# Designing an antibody Fv against ORF_18

The target is ORF_18 from Adoxophyes orana granulovirus.

Target sequence: MSCVFAKIFDNTPVSFVFADMELWVGAEETLKILRLPSQALNYIPISEKTSLKQLEQCGENNKLFITTLGVGYLVNLFEQVPERVLTFANLFLTDVVMEIKTDRLLCNIIQTENNVLNLLNTNTIEVV

Starting Fv, numbered sequentially along each chain: VH: EVQLVQSGAEVKKPGASVKVSCEASGYTSLDYFVNWVRQATGQGPEWMGWMDLKSGYTGYAQKFQGRVTLTGDTSISTAYMELSSLRSEDTAVYYCARYINVDRGDDGDGYFLWGRGTLVTVSS VL: DIVMTQSPSILSASVGDRVTITCRASQTIYSYLAWYQQKPAEAPKLLIYKASTLHSGVPSRFSGSGSGTEFTLTISSLQPDDFGIYYCQQDLRLRLNFGQGTKVEIK

Co-folded model of the target and the binder:
């Protein structure tokens, strides 16, 4: 069962959940990093926001999470986007997404390899 | 009933500073998002900046960057706007506006509740 | 910066007239628009929020419509108490950008 994991951005721990083929990012940490008021979340569509409880990954807490698309809505609130905001959204989050996708691909390759090895062993095939 | 009570009118000389207060009366369930707007006679309203009373974060209009300071005290539900290096063109009524969320939870339906305004007159 | 442009700047009308004020945003603000009425020496009074939702206590002769970049405020039958200045205002970028105002005056 997938649980909350964290990555550090500029000394701030950022919580993540990967669920339903989507990367969910802690809303409070995102607001802190972007230096936005809680009102900013009102501009994110409801489909891009949820609680940890609703994600059914861990615990019973109501910590709010947003998708990476949801972060995009927050970036769009800036008239002139600060470099810190671009670094978070375009580099940091992209790196996290790429790490997860790479890890999942690697896991699928390893699983397929193990399945082939199990078939070879079960069928008593002699390797020459 | 919630009302925003602003401090009284002020007369200042050029170069001085003014600090206007805005206190929420009635209860403390208002959103932490506060905006400040001014309006000179015969002109439309002009946005000065926002502050999130919970985080202390602010956003300032470029015109006022460096002269305006927004602060607050959540224990007394009060926001403050300080404008420094006053000029005669700063003569205006200064309003605070606090957001009210009508549909708590899912949607961002809401509107701003306005204070009655504080007249600041800058004259030599 | 989002520029809000109202038309007309001045509107002369008689009691009982249907009055329409338009507000145009320089870029889409979806439905994040409010309408205010302001009388001399008073704070702006909220009429409409979220483009079309009538604020509590506001007479039903007021209505709002539109989305995106073009919005209208309509007063179906103008009353003596409706004379004053009307402003549109948006808050999409966490700031309150106002139109320049429309003065509705008695003909």
């Amino acid at each position: 069962m997938s649980c909350v994991f964290a990555k550090i951005f500029d000394n701030t721990p950022v919580s993540f959940v990967f669920a339903d083929m989507e990367l969910w990012v802690g809303a409070e940490e995102t607001l802190k990093i972007l230096r936005l008021p809680s009102q900013a979340l009102n501009y994110i569509p409801i489909s891009e926001k949820t609680s940890l409880k609703q994600l059914e990954q861990c615990g019973e807490n109501n910590k709010l999470f947003i998708t990476t698309l949801g972060v995009g809505y927050l970036v769009n609130l800036f008239e002139q986007v600060p470099e810190r905001v671009l670094t978070f959204a375009n580099l940091f989050l992209t790196d996290v997404v790429m790490e997860i996708k790479t890890d999942r691909l690697l896991c699928n390759i390893i699983q397929t390899e193990n399945n082939v090895l199990n078939l070879l062993n079960t069928n008593t095939i002699e390797v020459v | 009933e919630v009302q925003l009570v602003q401090s009284g009118a002020e007369v200042k000389k050029p170069g001085a500073s003014v600090k206007v207060s805005c206190e929420a009366s009635g209860y403390t369930s208002l959103d932490y998002f506060v905006n400040w707007v001014r309006q000179a006679t015969g002109q439309g309203p002009e946005w000065m900046g926002w502050m999130d009373l919970k985080s202390g974060y602010t956003g300032y209009a470029q015109k006022f960057q460096g002269r305006v300071t927004l602060t607050g005290d959540t224990s007394i539900s009060t926001a403050y706007m300080e404008l420094s290096s006053l000029r005669s063109e700063d003569t205006a009524v200064y309003y605070c506006a606090r957001y009210i969320n009508v549909d708590r939870g899912d949607d961002g339906d809401g509107y701003f509740l306005w204070g009655r305004g504080t007249l600041v007159t800058v004259s030599s | 910066d989002i520029v809000m442009t109202q038309s007309p700047s001045i509107l002369s009308a008689s009691v009982g007239d249907r009055v329409t004020i338009t507000c145009r945003a320089s870029q889409t603000i979806y439905s994040y628009l409010a309408w205010y009425q302001q009388k001399p020496a008073e704070a702006p009074k909220l009429l409409i929020y979220k483009a079309s939702t009538l604020h509590s206590g506001v007479p039903s002769r007021f209505s709002g419509s539109g989305s995106g970049t073009e919005f209208t405020l309509t007063i179906s039958s103008l009353q003596p108490d409706d004379f004053g200045i009307y402003y549109c205002q948006q808050d999409l970028r966490l700031r309150l950008n106002f139109g320049q105002g429309t003065k509705v005056e008695i003909k």

All structures and changes in binding described here are a computational model's predictions, not experimental observations.

## 1. VH F33W

The substitution VH F33W, in CDR-H1, ranks higher than the starting design and becomes the parent sequence. Both the old phenylalanine and the new tryptophan rest against target P37 and Q39. Since the partners stay the same, the gain probably comes from covering them better: the indole offers a broader flat face to the proline ring and the glutamine side chain.

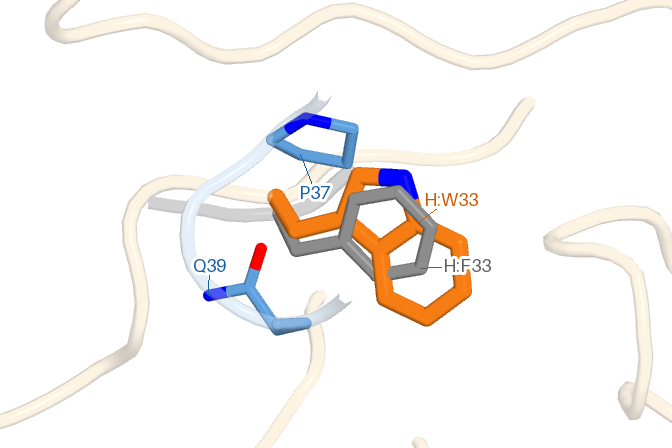
VH F33W beside target P37 and Q39, with the old side chain in gray, the new one in orange and target residues in blue. Throughout, dashed lines are the polar contacts of just the one model drawn; the discussion ignores those that don't recur across predictions.

## 2. VL L92G and R93K

This candidate pairs VL L92G with VL R93K in CDR-L3 and ranks higher, so both are carried forward. VL L92 lies against target Y43, whereas the glycine only grazes target Y43, N76 and L77. VL K93 keeps the arginine's contact with target L77, reaches E79 and hydrogen-bonds to the N76 backbone, a bond the arginine also makes in the starting model.

Elsewhere, VL I2 gains packing and a backbone hydrogen bond with target E79, and VL Y30 meets target N76. A flexible glycine may let the light chain settle against this stretch, but neither substitution is tested alone.

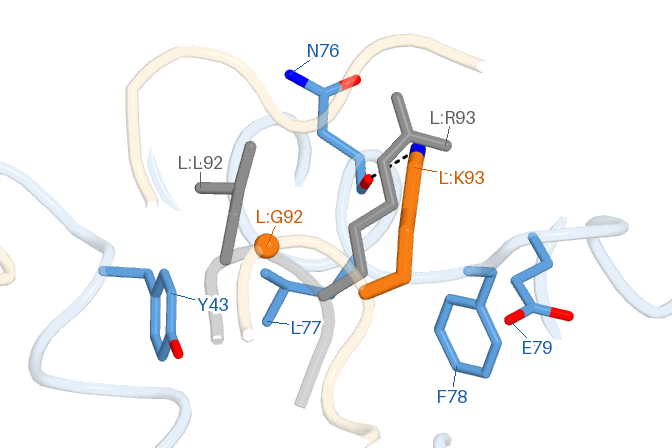
VL L92G and R93K with target Y43, N76, L77, F78 and E79.

## 3. VH D31K and W33V

With VH D31K and VH W33V, the candidate ranks lower, and the parent sequence stays. VH D31 contacts target Q39, while the lysine instead touches and hydrogen-bonds to target N42. VH V33 still meets target P37 and Q39, but has far less surface to offer than tryptophan.

Hydrogen bonds from VH N101 to target N42 and from VL D91 to target Y43 disappear, as does the contact of VH Y57 with target R35. Removing the large ring is a plausible cause, though the charge reversal may contribute.

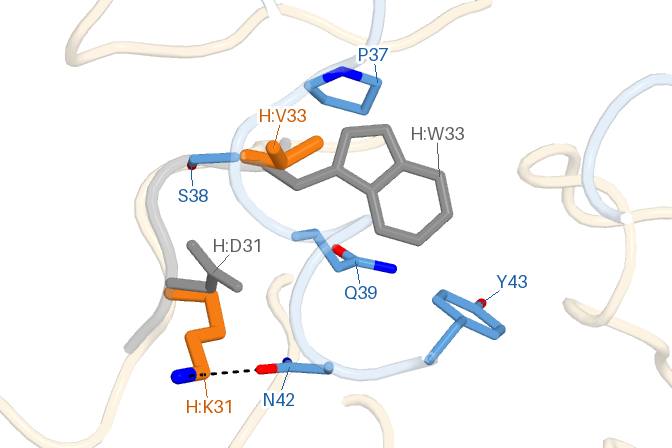
VH D31K and W33V with target P37, S38, Q39, N42 and Y43.

## 4. VH D52H and VL K93N

Combining VH D52H with VL K93N ranks far lower, and neither is kept. In the parent sequence, VH D52 in CDR-H2 sits against target P37 and hydrogen-bonds to S38, while VL K93 engages target N76, L77 and E79.

The model cannot place this candidate reliably, so its contacts are unknown. Histidine may be too bulky for the aspartate's site, and asparagine may be too short to reach the lysine's partners.

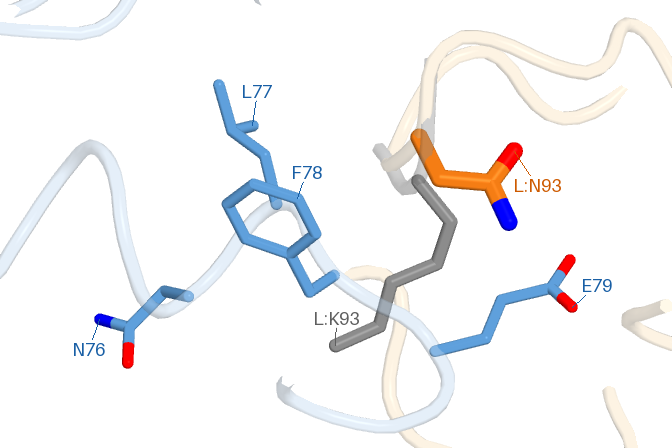
VL K93N, laid onto the parent's pose, with target N76, L77, F78 and E79.

## 5. VH Y57W and N101L

VH Y57W and VH N101L together leave the ranking about the same and are not adopted. In CDR-H2, VH Y57 touches target K32 and R35, but the tryptophan retains only R35. In CDR-H3, leucine replaces the hydrogen bond between VH N101 and target N42 with simple packing. Either both exchanges matter little or their effects cancel.

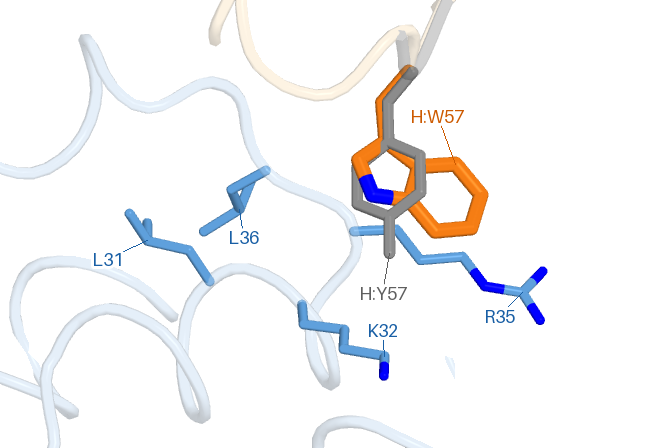
VH Y57W near target L31, K32, R35 and L36.

## 6. VH D106R

The CDR-H3 substitution VH D106R ranks about level with the parent sequence, which is retained. The aspartate lies against target I46, which the arginine only brushes. Meanwhile, VL L94 gains contact with target L36 and a main-chain hydrogen bond with target L77. Neither VH side chain has a charged target partner here, which may explain why reversing the charge makes so little difference.

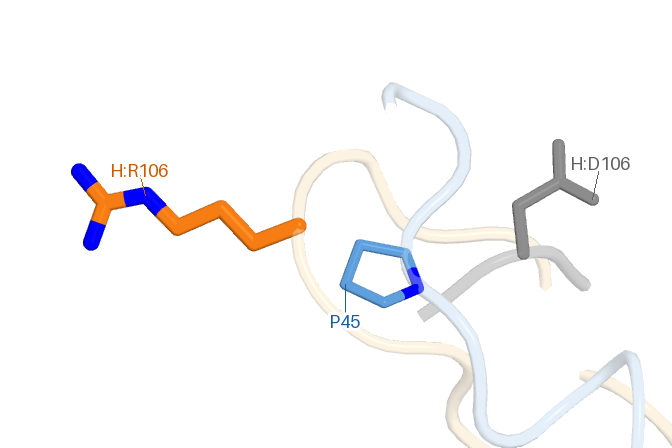
VH D106R near target P45, with the old binder laid onto the new pose.

## 7. VH W33Q and D52S

The candidate carrying VH W33Q and VH D52S ranks far lower and is discarded. It yields no dependable model of the complex, so only the old contacts can guide us: VH W33 covers target P37 and Q39, and VH D52 touches target P37 while bonding to S38.

Glutamine lacks the aromatic face, and serine is shorter than aspartate and uncharged. Changing both probably undermines the grip around target P37, although their separate costs are unknown.

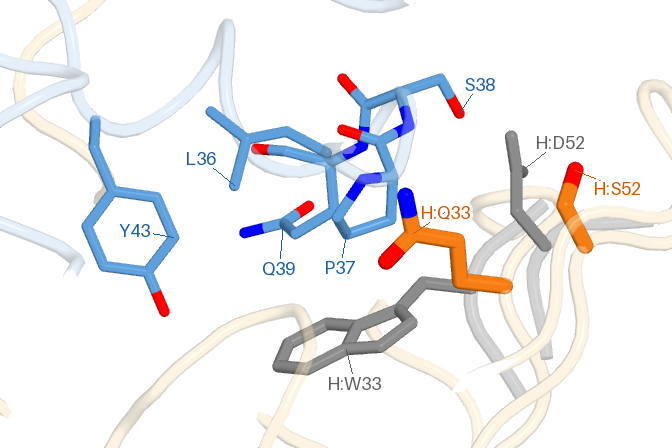
VH W33Q and D52S, laid onto the parent's pose, with target L36, P37, S38, Q39 and Y43.

## 8. VH Y32N

VH Y32N, in CDR-H1, makes no appreciable difference to the ranking and is left behind. The tyrosine only skims target S38, and the asparagine is similarly marginal beside target S38 and Q39. This position appears to lie at the rim of the interface, where a large ring is dispensable.

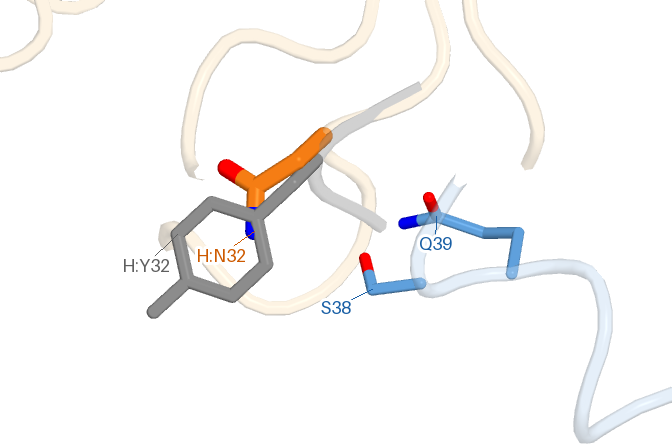
VH Y32N next to target S38 and Q39.

## 9. VH Y32T and G110F

Together, VH Y32T and VH G110F rank higher and enter the parent sequence. VH T32 trades the tyrosine's faint contact with target S38 for a hydrogen bond to target Q39. In CDR-H3, VH G110 has no consistent partner, whereas the phenylalanine lies against target Y43, plausibly burying aromatic surface that glycine cannot reach.

The surroundings also shift. VH Y99 gains a hydrogen bond to target N42 as VH N101 and G108 lose theirs. VL L94 picks up target L36 and a main-chain bond with L77, while VL Y30 draws away from target N76. This candidate alone cannot divide the credit between its substitutions.

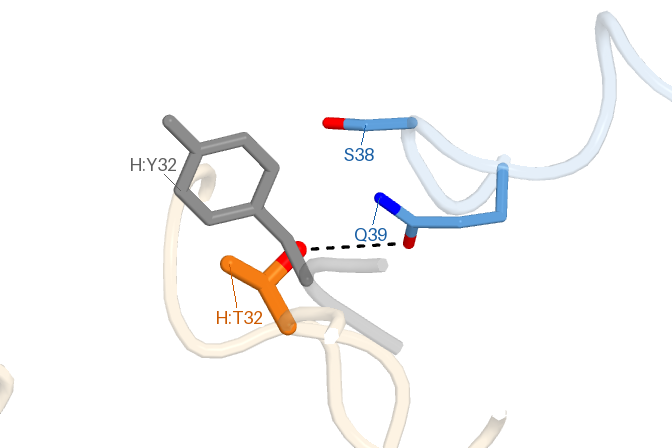
VH Y32T with target S38 and Q39.

## 10. VL L94I

With VL L94I in CDR-L3, the ranking is essentially unchanged, and leucine stays. Both isomers contact target L36, P37 and L77 and keep the main-chain hydrogen bond with L77. VL Y30 also regains contact with target N76. The target's nonpolar patch seems to accept either branching pattern in an aliphatic side chain of this size.

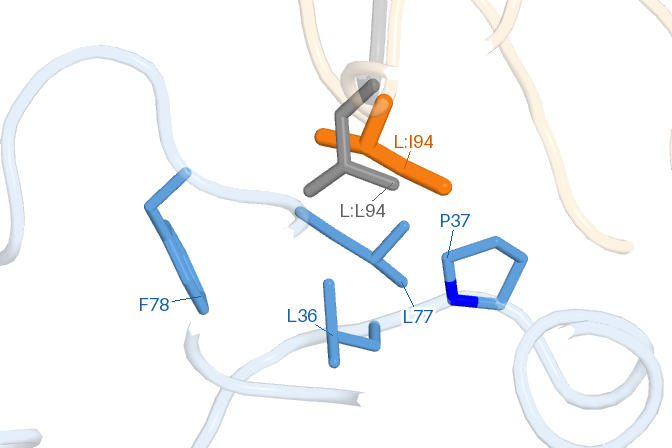
VL L94I among target L36, P37, L77 and F78.

## 11. VH D31M and Y57S

VH D31M plus VH Y57S ranks far lower, leaving the parent sequence in place. Before the change, VH D31 touches target Q39 and VH Y57 lies along target K32 and R35. Afterwards, the model finds no trustworthy bound arrangement.

An aromatic ring can support the long side chains of lysine and arginine in a way serine cannot. That would fit the tolerance of tryptophan in candidate 5. However, both candidates that replace VH D31 also rank lower, so either substitution could be responsible.

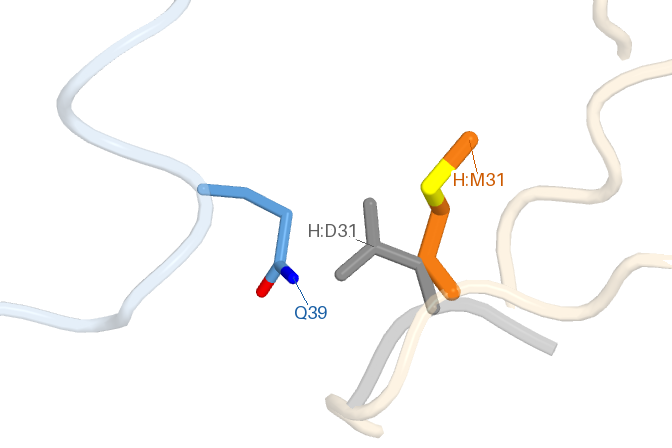
VH D31M, laid onto the parent's pose, beside target Q39.

## 12. VH Y99L and VL L94F

Pairing VH Y99L in CDR-H3 with VL L94F ranks lower, and both are dropped. VH L99 keeps the tyrosine's contact with target Q39 but cannot hydrogen-bond to N42. VL F94 retains target P37 and L77, including the main-chain bond, but exchanges target L36 for A40 and Y43.

VH N101 and F110 gain interactions with target N42, and VL Y30 with target N76. Yet VH D52 loses its bond to the target S38 backbone, and VH Y57 loses target K32. The altered side-chain sizes may shift the Fv at the expense of CDR-H2.

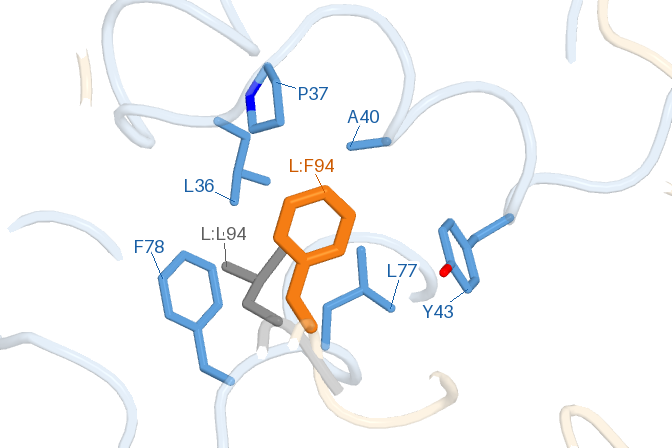
VL L94F with target L36, P37, A40, Y43, L77 and F78.

## 13. VH Y99F and VL Y30L

The combination of VH Y99F and VL Y30L ranks higher and becomes the parent sequence. VH F99 gives up the hydrogen bond to target N42 but lies against both Q39 and N42. In CDR-L1, VL position 30 scarcely reaches target N76 with either side chain.

The hydroxyl at VH position 99 thus seems unnecessary, and its loss alone is unlikely to explain candidate 12. The ring may be what matters, though each candidate includes a second substitution that clouds the comparison.

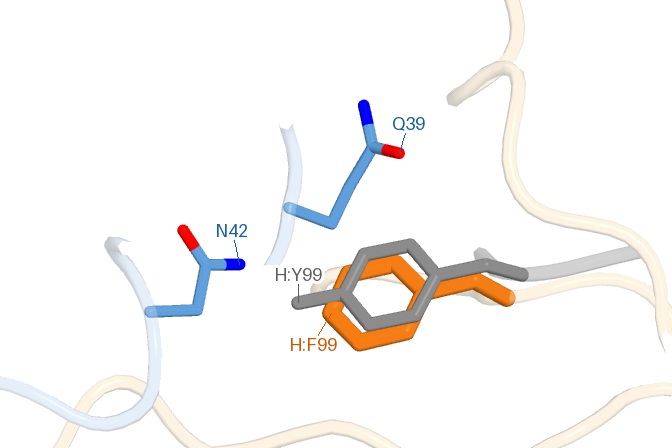
VH Y99F beside target Q39 and N42.

## 14. VH T32Y

Restoring tyrosine through VH T32Y gives about the same ranking, so threonine remains. In this background, both residues make only glancing contact with target Q39. The reversion suggests that the gain in candidate 9 owes more to VH G110F, although the parent sequence has changed in between.

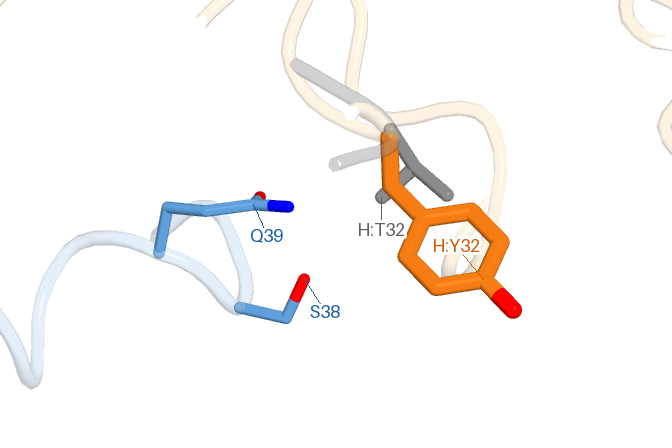
VH T32Y near target S38 and Q39.

## What this target wants from a binder

The best design is candidate 13, which ranks far higher than the start and has a confidently predicted interface. It carries VH Y32T, F33W, Y99F and G110F, with VL Y30L, L92G and R93K.

Final sequence: VH: EVQLVQSGAEVKKPGASVKVSCEASGYTSLDTWVNWVRQATGQGPEWMGWMDLKSGYTGYAQKFQGRVTLTGDTSISTAYMELSSLRSEDTAVYYCARFINVDRGDDGDFYFLWGRGTLVTVSS VL: DIVMTQSPSILSASVGDRVTITCRASQTILSYLAWYQQKPAEAPKLLIYKASTLHSGVPSRFSGSGSGTEFTLTISSLQPDDFGIYYCQQDGKLRLNFGQGTKVEIK

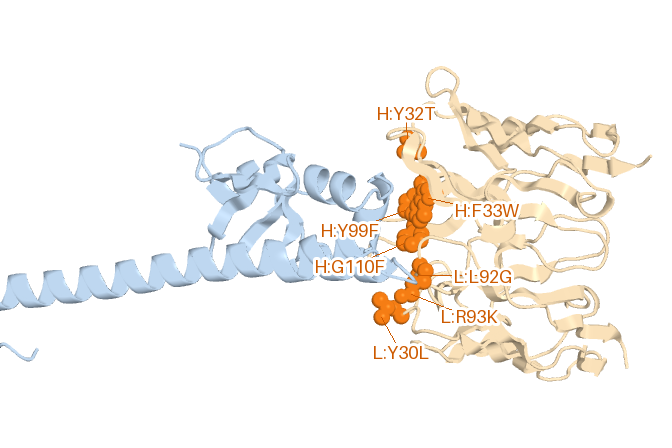
The final complex, with the target in pale blue, the binder in pale orange and side chains that differ from the start as orange spheres.

The predictions favor aromatic cover over the target stretch from P37 to Y43. Tryptophan at VH 33, which meets target P37, Q39 and Y43 in the final model, has the most direct support. Phenylalanines at VH 99, against target Q39 and N42, and at VH 110, against target Y43, come from paired substitutions. Alongside them, the favored designs keep VH W50 on target P37, the short acidic VH D52 bonded to target S38, and a ring at VH 57 beside target K32 and R35.

On the light chain, the predictions favor a medium aliphatic residue at VL 94 for target L36, P37 and L77, and the VL G92 and K93 pair beside target N76 to E79. VL R95 supplies a salt bridge to target E79, though no candidate tests it.

VH 32 and VH 106 tolerate the substitutions tried alone but gain nothing from them. The predictions argue against replacing the rings at VH 33, 57 or 99 with smaller nonaromatic residues, changing VH D31 or D52, shortening VL K93, or putting a bulky ring at VL 94. Each of these cautions rests on paired substitutions, so the cost of any one remains uncertain.